The target is a bacterial four helix bundle protein.

Target sequence: MRYETELRNKNRGYMNLIVWQKAMDLFGLVWQLIDEEAKIDFKLRSQLADATQSISANISEGYGRRSINEYIQFLYYALGSMAETTTRAIGLNQTKQISDARFHDLDVFHYEVENCLLRLIEKLEQKRDKGEGTSRIAEDDEDPDLLFLLQHSNTPPLHYSITTSARTNA

Starting minibinder: LEKPRRQLRKAYEGWPEDLKKKRLLKLVQVSIDATDDPEEKAFYQEVYDEVEKSDGEYPILYN

This is the structural model for those sequences.
């Protein structure tokens, strides 16, 4: 876990969500890219950072809502922030403010986060359709199958190279 | 109503073209169900009705 707080209560349950953790790691990757690339326009780097940070912010805000409808609503907002992040990163690459290699590394990790988010939305929509879970916090905090499914999907290990071999840590 | 409209628009614009209508209808429906504000509920219902009857561009998102 990249988030270093050990102070946990029920209201902080979103910190156990794999998709929230991955969204926080995505922001870290974007921030590292912004910090290392001297060519990125000042306004455009700020806008990319804001878009990326909104992904995890929307996830945590939705988790804290008591209505499953509000939770899903905020996850769709997070999905929109995912799309904005990609669009802005493409723009930076097309204007040569970031290299093809840096864009590729970002794009691969972003794709992993997006798939996790889509699976969470699908699971919650299925739960709502069955008439389960009018109270999001109490039920979802204690649903290890949802957390396990997101963590142990049969997704190819493309994302392994981002965190281990693609890290060009100076 | 500017904030709800902006939030719908920003989410919608990034989605794949073949999924935009489907996802927007789902987002708007959960938004109708999530809000207790009658003015917001009426706005979301108007968006739903406009999106449901057309394919492609949805000017209601851009006011």
């Amino acid at each position: 876990m990249r988030y270093e707080t050990e102070l946990r209560n029920k209201n902080r349950g979103y910190m156990n969500l794999i998709v929230w953790q991955k969204a926080m790691d995505l922001f870290g990757l974007v921030w590292q890219l912004i910090d290392e690339e001297a060519k990125i326009d000042f306004k455009l780097r700020s806008q990319l950072a804001d878009a990326t940070q909104s992904i995890s912010a929307n996830i945590s805000e939705g988790y804290g809502r008591r209505s499953i409808n509000e939770y899903i609503q905020f996850l769709y907002y997070a999905l929109g922030s995912m799309a904005e992040t990609t669009t802005r990163a493409i723009g930076l690459n097309q204007t040569k403010q970031i290299s093809d290699a840096r864009f590729h590394d970002l794009d691969v990790f972003h794709y992993e986060v997006e798939n996790c988010l889509l699976r969470l939305i699908e699971k919650l929509e299925q739960k709502r359709d069955k008439g389960e879970g009018t109270s999001r916090i109490a039920e979802d905090d204690e649903d290890p199958d949802l957390l396990f499914l997101l963590q142990h999907s049969n997704t190819p290990p493309l994302h392994y190279s981002i965190t281990t071999s693609a890290r060009t840590n100076a | 109503l500017e904030k709800p409209r902006r939030q719908l628009r920003k989410a919608y614009e990034g989605w794949p073209e073949d999924l935009k209508k489907k996802r927007l209808l789902k987002l708007v429906q959960v938004s109708i169900d999530a809000t207790d504000d009658p003015e917001e509920k009426a706005f979301y219902q108007e968006v739903y009705d406009e999106v449901e009857k057309s394919d492609g561009e949805y000017p209601i998102l851009y006011n």

All structures and binding outcomes here are computer predictions, not measurements.

The predicted effect of Trp15Phe + Arg23Leu + Val30Ala on the starting binder is reduced target engagement. Originally, Trp15 in a loop and Arg23 in helix 2 both rest against the target's Tyr76 and Leu79, while binder Val30 meets target Ile72 and Gln73. All three replacements are smaller and may leave that surface poorly covered, but the mutant has no reliable pose to confirm it.

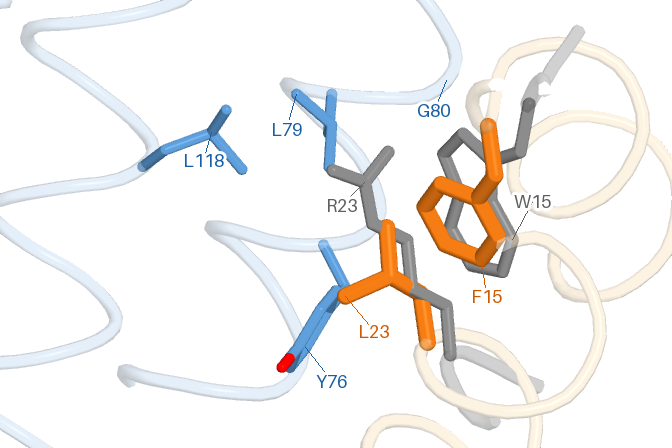
Trp15Phe + Arg23Leu near target Tyr76, Leu79 and Leu118, with old side chains gray, new ones orange and target residues blue. Only one of the repeated predictions is pictured each time, with dashes for its possible hydrogen bonds; the text goes by what most predictions agree on, which may be fewer bonds.

Swapping in Gly14Phe + Val30Leu + Ala34Lys leaves a far weaker predicted binder than the start. Beforehand, Gly14 only grazes target Ala83, and Ala34 fits against target Asn69 and Glu70. Each substitution adds bulk, so crowding is plausible, although the mutant cannot be placed with confidence.

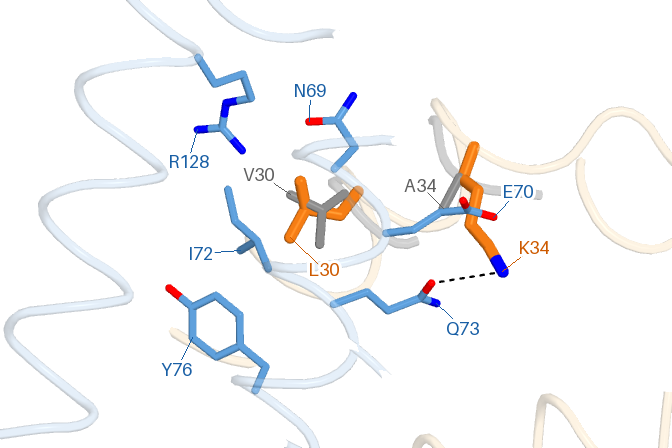
Val30Leu + Ala34Lys beside target Asn69, Glu70, Ile72 and Gln73.

Introduced into the starting design, Gln7Phe + Ser31Thr severely impairs modelled binding. Gln7 in helix 1 normally lies against target Tyr77, and Ser31 in helix 2 hydrogen-bonds to target Gln73. Phenylalanine removes a polar amide, and threonine adds a methyl beside the bonding hydroxyl. The new contacts are uncertain, and this mutant cannot separate the two effects.

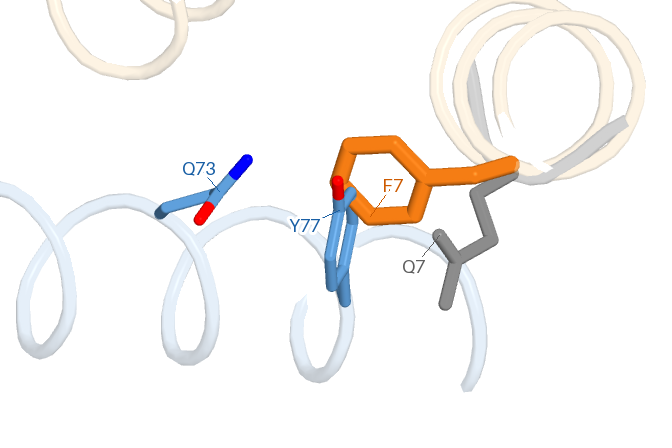
Gln7Phe near target Gln73 and Tyr77, with the mutant overlaid on the earlier pose.

With Arg23Glu + Asp33Gly + Ala34Leu, affinity is expected to fall far below that of the start, and no dependable pose emerges. The substitutions reverse a charge beside target Tyr76, remove the carboxylate that pairs with target Arg128, and enlarge the side chain facing target Asn69 and Glu70. Any of these could contribute, as could glycine's tendency to loosen a helix.

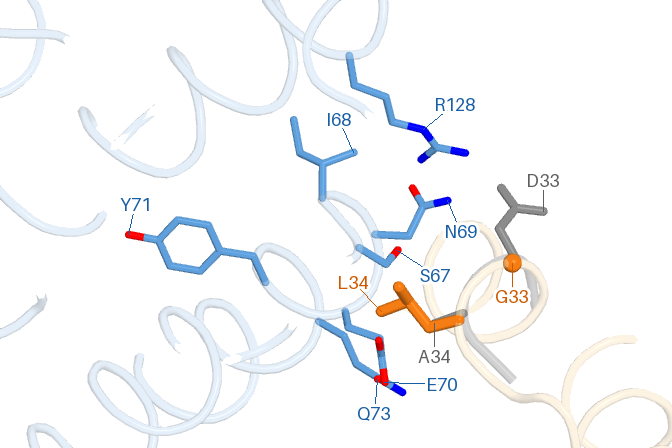
Asp33Gly + Ala34Leu overlaid on the earlier pose, near target Asn69, Glu70 and Arg128.

When Trp15Phe is applied alone, predicted binding stays about the same. Phenylalanine touches target Tyr76 and Leu79 just as tryptophan does, which suggests that the smaller ring is enough here. The starting sequence remains the best design so far.

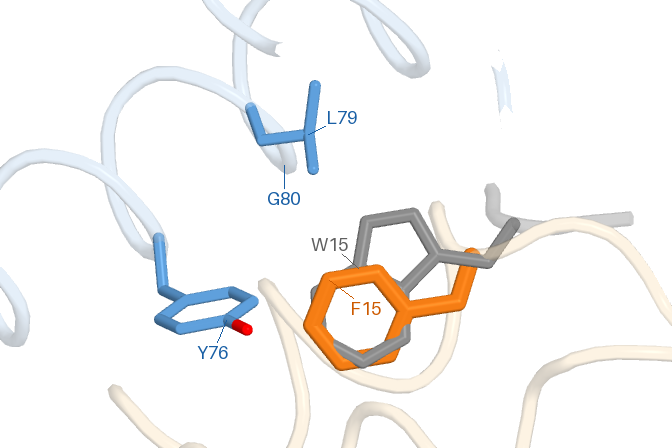
Trp15Phe beside target Tyr76, Leu79 and Gly80.

The computed effect of Arg23Leu + Tyr44Trp is weaker engagement than the start. Leucine shortens the side chain lying on target Tyr76 and Leu79, while tryptophan enlarges a helix 3 residue that only brushes target Gln73 and Tyr77. Without a trustworthy pose, the cause stays open.

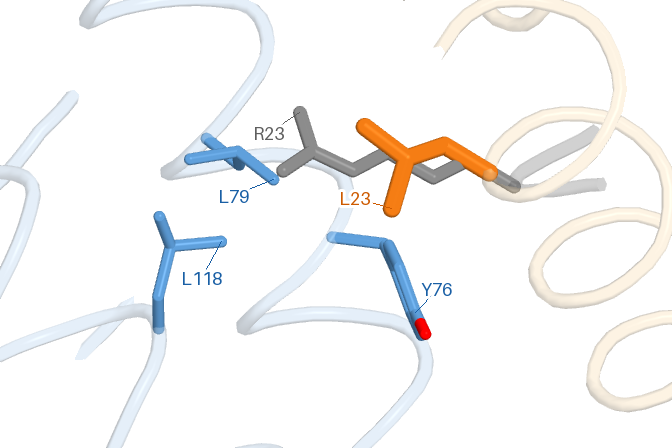
Arg23Leu near target Tyr76, Leu79 and Leu118.

Swapping in Trp15Phe + Arg23Trp yields a stronger predicted binder. Trp23 keeps arginine's contacts with target Tyr76 and Leu79 and also reaches target Leu118, while Phe15 stays on target Tyr76 but leaves Leu79. Since Trp15Phe alone is neutral, the gain probably comes from Trp23, alone or together with Phe15: a broad ring may suit this hydrophobic patch better than a charged chain. This mutant becomes the best design so far.

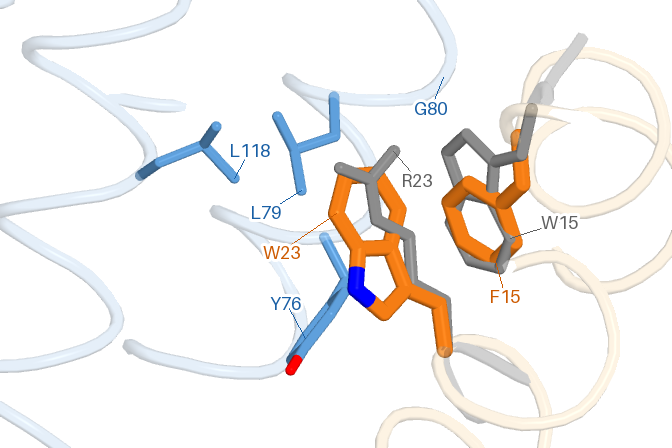
Trp15Phe + Arg23Trp near target Tyr76, Leu79 and Leu118, with the old binder overlaid on the new pose.

Introduced into that design, Trp23Phe + Val28Ala + Glu40Phe boosts modelled binding. Phe23 holds target Tyr76 and Leu79 but gives up Leu118, and binder positions 28 and 40 make no lasting target contact before or after. Elsewhere, binder Ala11 gains target Tyr77, and binder Phe15 moves from target Tyr76 to Gly80. The binder may be seated more favorably, though no single substitution can take the credit. All three are carried forward.

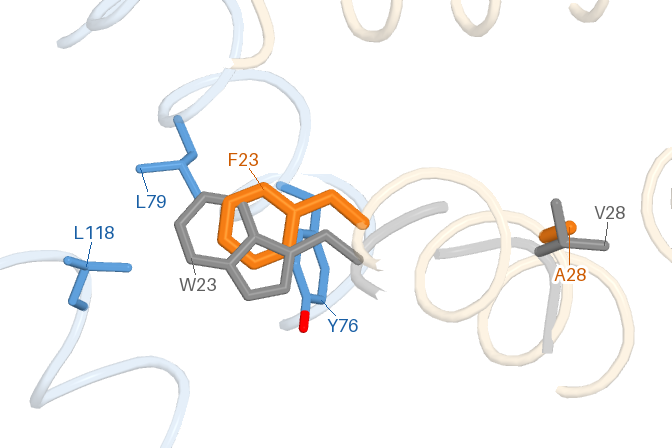
Trp23Phe + Val28Ala, shown with target Tyr76, Leu79 and Leu118.

With Leu27Ser + Asp33Asn, predicted affinity drops sharply from the best design so far. Leu27 in helix 2 spans target Gln73, Tyr76 and Tyr77, and a small polar serine would probably leave those rings uncovered. Asparagine also removes a charge next to target Asn69, and the mutant's placement is too uncertain to show which loss matters.

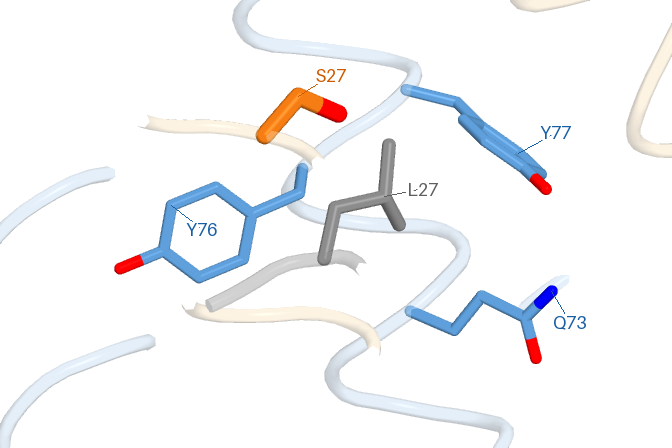
Leu27Ser facing target Gln73, Tyr76 and Tyr77.

When Lys26His + Ala34His is applied, binding is expected to weaken greatly, and the complex has no convincing arrangement. Lys26 lies along target Tyr76 and forms a salt bridge with target Glu125, a double role that a shorter, mostly neutral histidine is unlikely to fill. At binder position 34, a ring may crowd target Asn69 and Glu70.

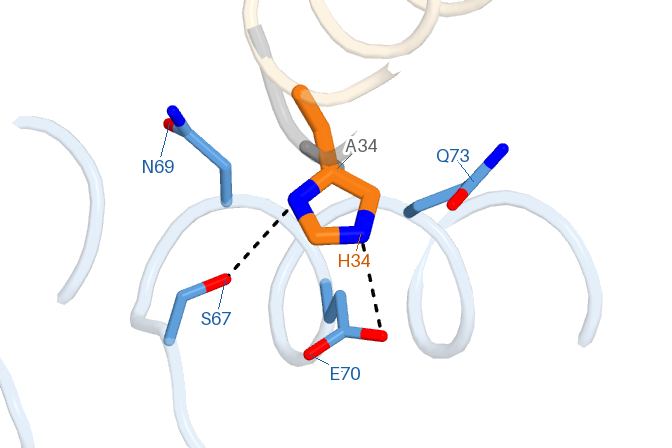
Ala34His near target Ser67, Asn69, Glu70 and Gln73.

The predicted effect of Ser31Thr alone is a large loss of engagement. Threonine retains a hydroxyl like the one serine offers to target Gln73, yet the mutant finds no reliable pose. Its extra methyl may clash or turn the hydroxyl away, so even a conservative substitution can be costly at a hydrogen-bonding site.

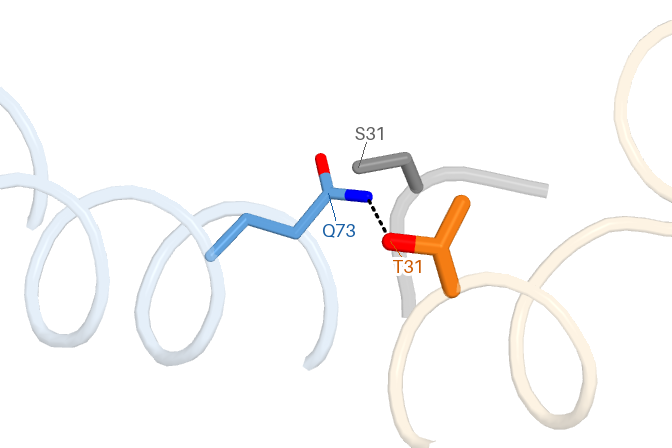
Ser31Thr beside target Gln73.

Swapping in Phe15Trp + Pro16Leu + Leu27Met gives a much weaker computed binder, with unresolved contacts. In the best design so far, Phe15 sits on target Leu79 and Gly80, and Pro16 on target Ala83. Tryptophan and phenylalanine are interchangeable at position 15 in the starting design, so suspicion leans toward the loss of proline's rigidity or leucine's branched shape, though the surroundings now differ.

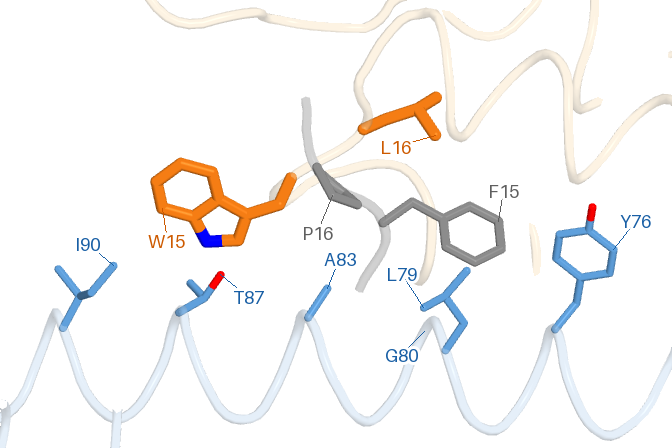
Phe15Trp + Pro16Leu overlaid on the earlier pose, near target Leu79, Gly80 and Ala83.

Introduced into the best design so far, Ala11Gln strongly impairs predicted binding. Glutamine still touches target Tyr77 from helix 1, but the contacts of helix 2 shift. Binder Leu27 loses target Gln73 and Tyr76, Val30 trades target Asn69 for Tyr76, and Ala34 gains target Gln73. The longer polar side chain may fit poorly where a methyl is enough.

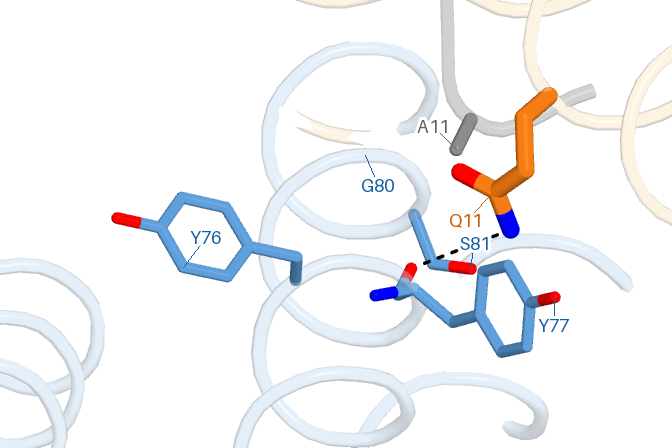
Ala11Gln near target Tyr76, Tyr77, Gly80 and Ser81.

With Phe15Ala + Asp33Gly, affinity is expected to decrease steeply. Alanine removes the ring covering target Leu79 and Gly80, and glycine removes the side chain touching target Asn69. Lost packing and a more flexible helix are both plausible causes, with no secure pose to distinguish them.

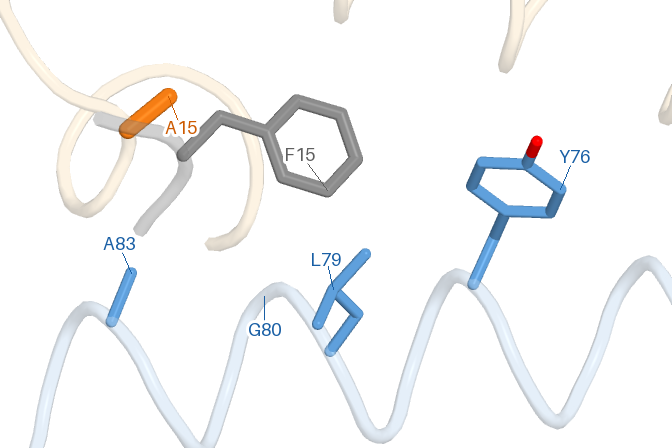
Phe15Ala beside target Tyr76, Leu79, Gly80 and Ala83.

When Arg6Ser is applied, modelled binding strengthens. Neither residue at this helix 1 position steadily touches the target, so the effect appears indirect. Binder Gln7 gains a hydrogen bond to target Tyr77, the Gly14 backbone gains one to target Thr87, and Phe15 reaches target Ala83. Meanwhile binder Leu27 loses target Gln73 and Tyr76, and Val30 loses target Asn69. The same losses accompany Ala11Gln, so they alone do not decide the outcome. Ser6 is kept.

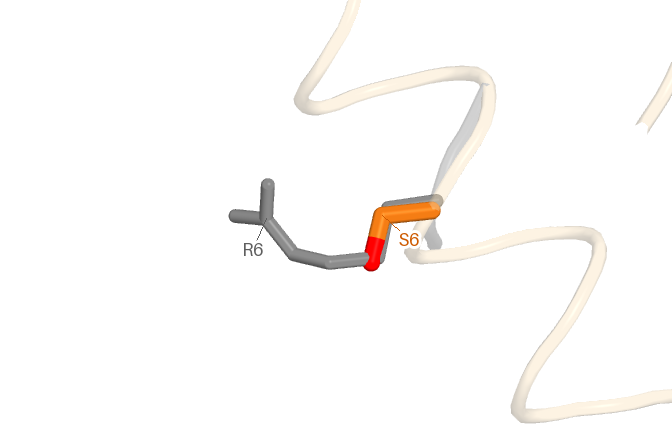
Arg6Ser, with no target residue close enough to draw.

The computed effect of Leu27Phe on this new best design is greatly reduced engagement. Leucine now contacts only target Tyr77, yet replacing it leaves the binder without a well-defined pose. A larger, flat ring probably does not fit, which suggests that shape matters here as well as hydrophobicity.

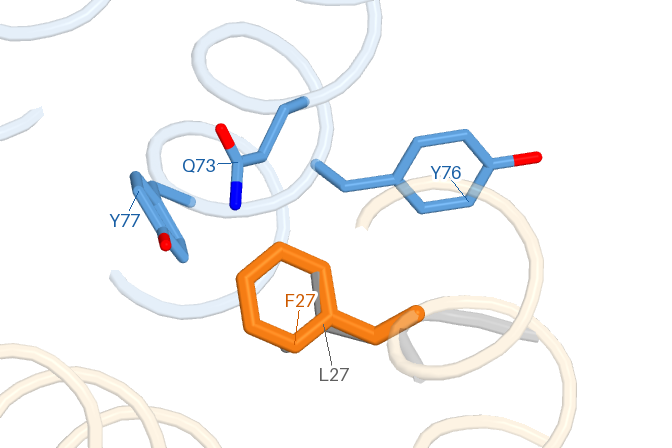
Leu27Phe overlaid on the earlier pose, near target Gln73, Tyr76 and Tyr77.

Swapping in Gln7Phe + Phe23Tyr leaves a far weaker predicted binder. Phe7 still lies against target Tyr77 but cannot make glutamine's hydrogen bond, and Tyr23 loses steady contact with target Tyr76 and Leu79, perhaps because its hydroxyl suits that patch poorly. The binder's loop also loses the Gly14 bond to target Thr87 and the Phe15 contact with target Ala83. Binder Leu27 and Val30 regain target Tyr76 and Asn69, respectively, without making up the difference.

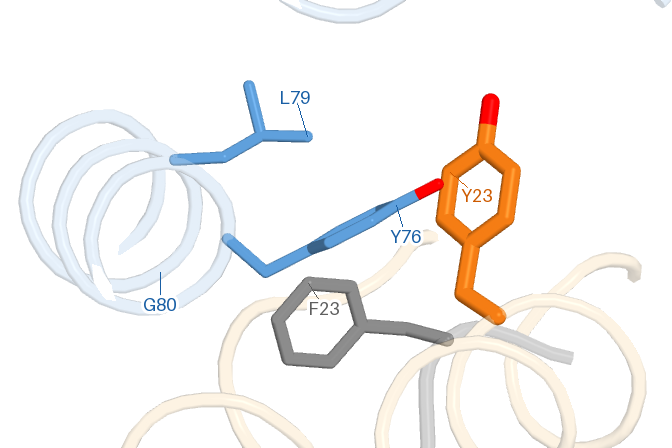
Phe23Tyr near target Tyr76, Leu79 and Gly80.

The best design overall carries Arg6Ser + Trp15Phe + Arg23Phe + Val28Ala + Glu40Phe. It is predicted to bind far better than the start, through a confidently modelled interface.

Final sequence: LEKPRSQLRKAYEGFPEDLKKKFLLKLAQVSIDATDDPEFKAFYQEVYDEVEKSDGEYPILYN

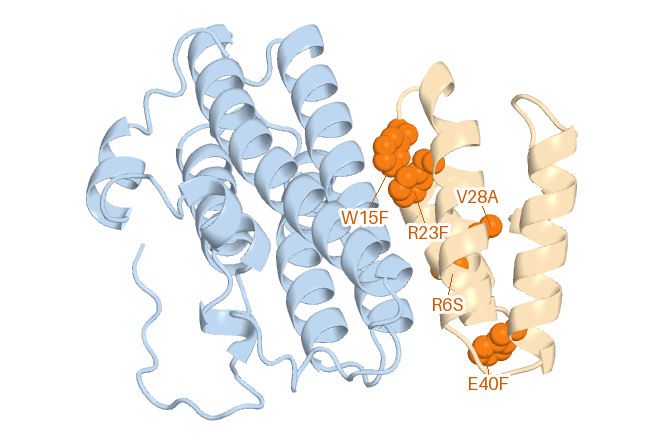
The final complex, with the target pale blue, the binder pale orange and side chains that differ from the start as orange spheres.

The predictions favor a binder that covers the target's helical surface around Tyr76, Tyr77 and Leu79 with closely fitted nonpolar side chains. Binder Phe23 lies on target Tyr76 and Leu79, Phe15 on target Leu79 and Ala83, and Leu27 and a small Ala11 on target Tyr77. Compact residues continue the surface, with binder Val30 against target Ile72, Gln73 and Tyr76, and Ala34 against target Asn69, Glu70 and Gln73.

Around this packing, they favor specific polar partners: binder Ser31 for target Gln73, Gln7 for target Tyr77, and a long, positive Lys26 for target Glu125. The backbones of binder Gly14 and Asp33 add hydrogen bonds to target Thr87 and Asn69. Away from the interface, serine is preferred to arginine at binder position 6.

The clearest things to avoid, each tested alone, are glutamine at binder position 11, phenylalanine at 27 and threonine at 31, all of which add bulk at an existing contact. Large residues at 34, glycine at 33, phenylalanine at 7, alanine at 15, and leucine, glutamate or tyrosine at 23 also look unfavorable, though that evidence comes only from combined substitutions.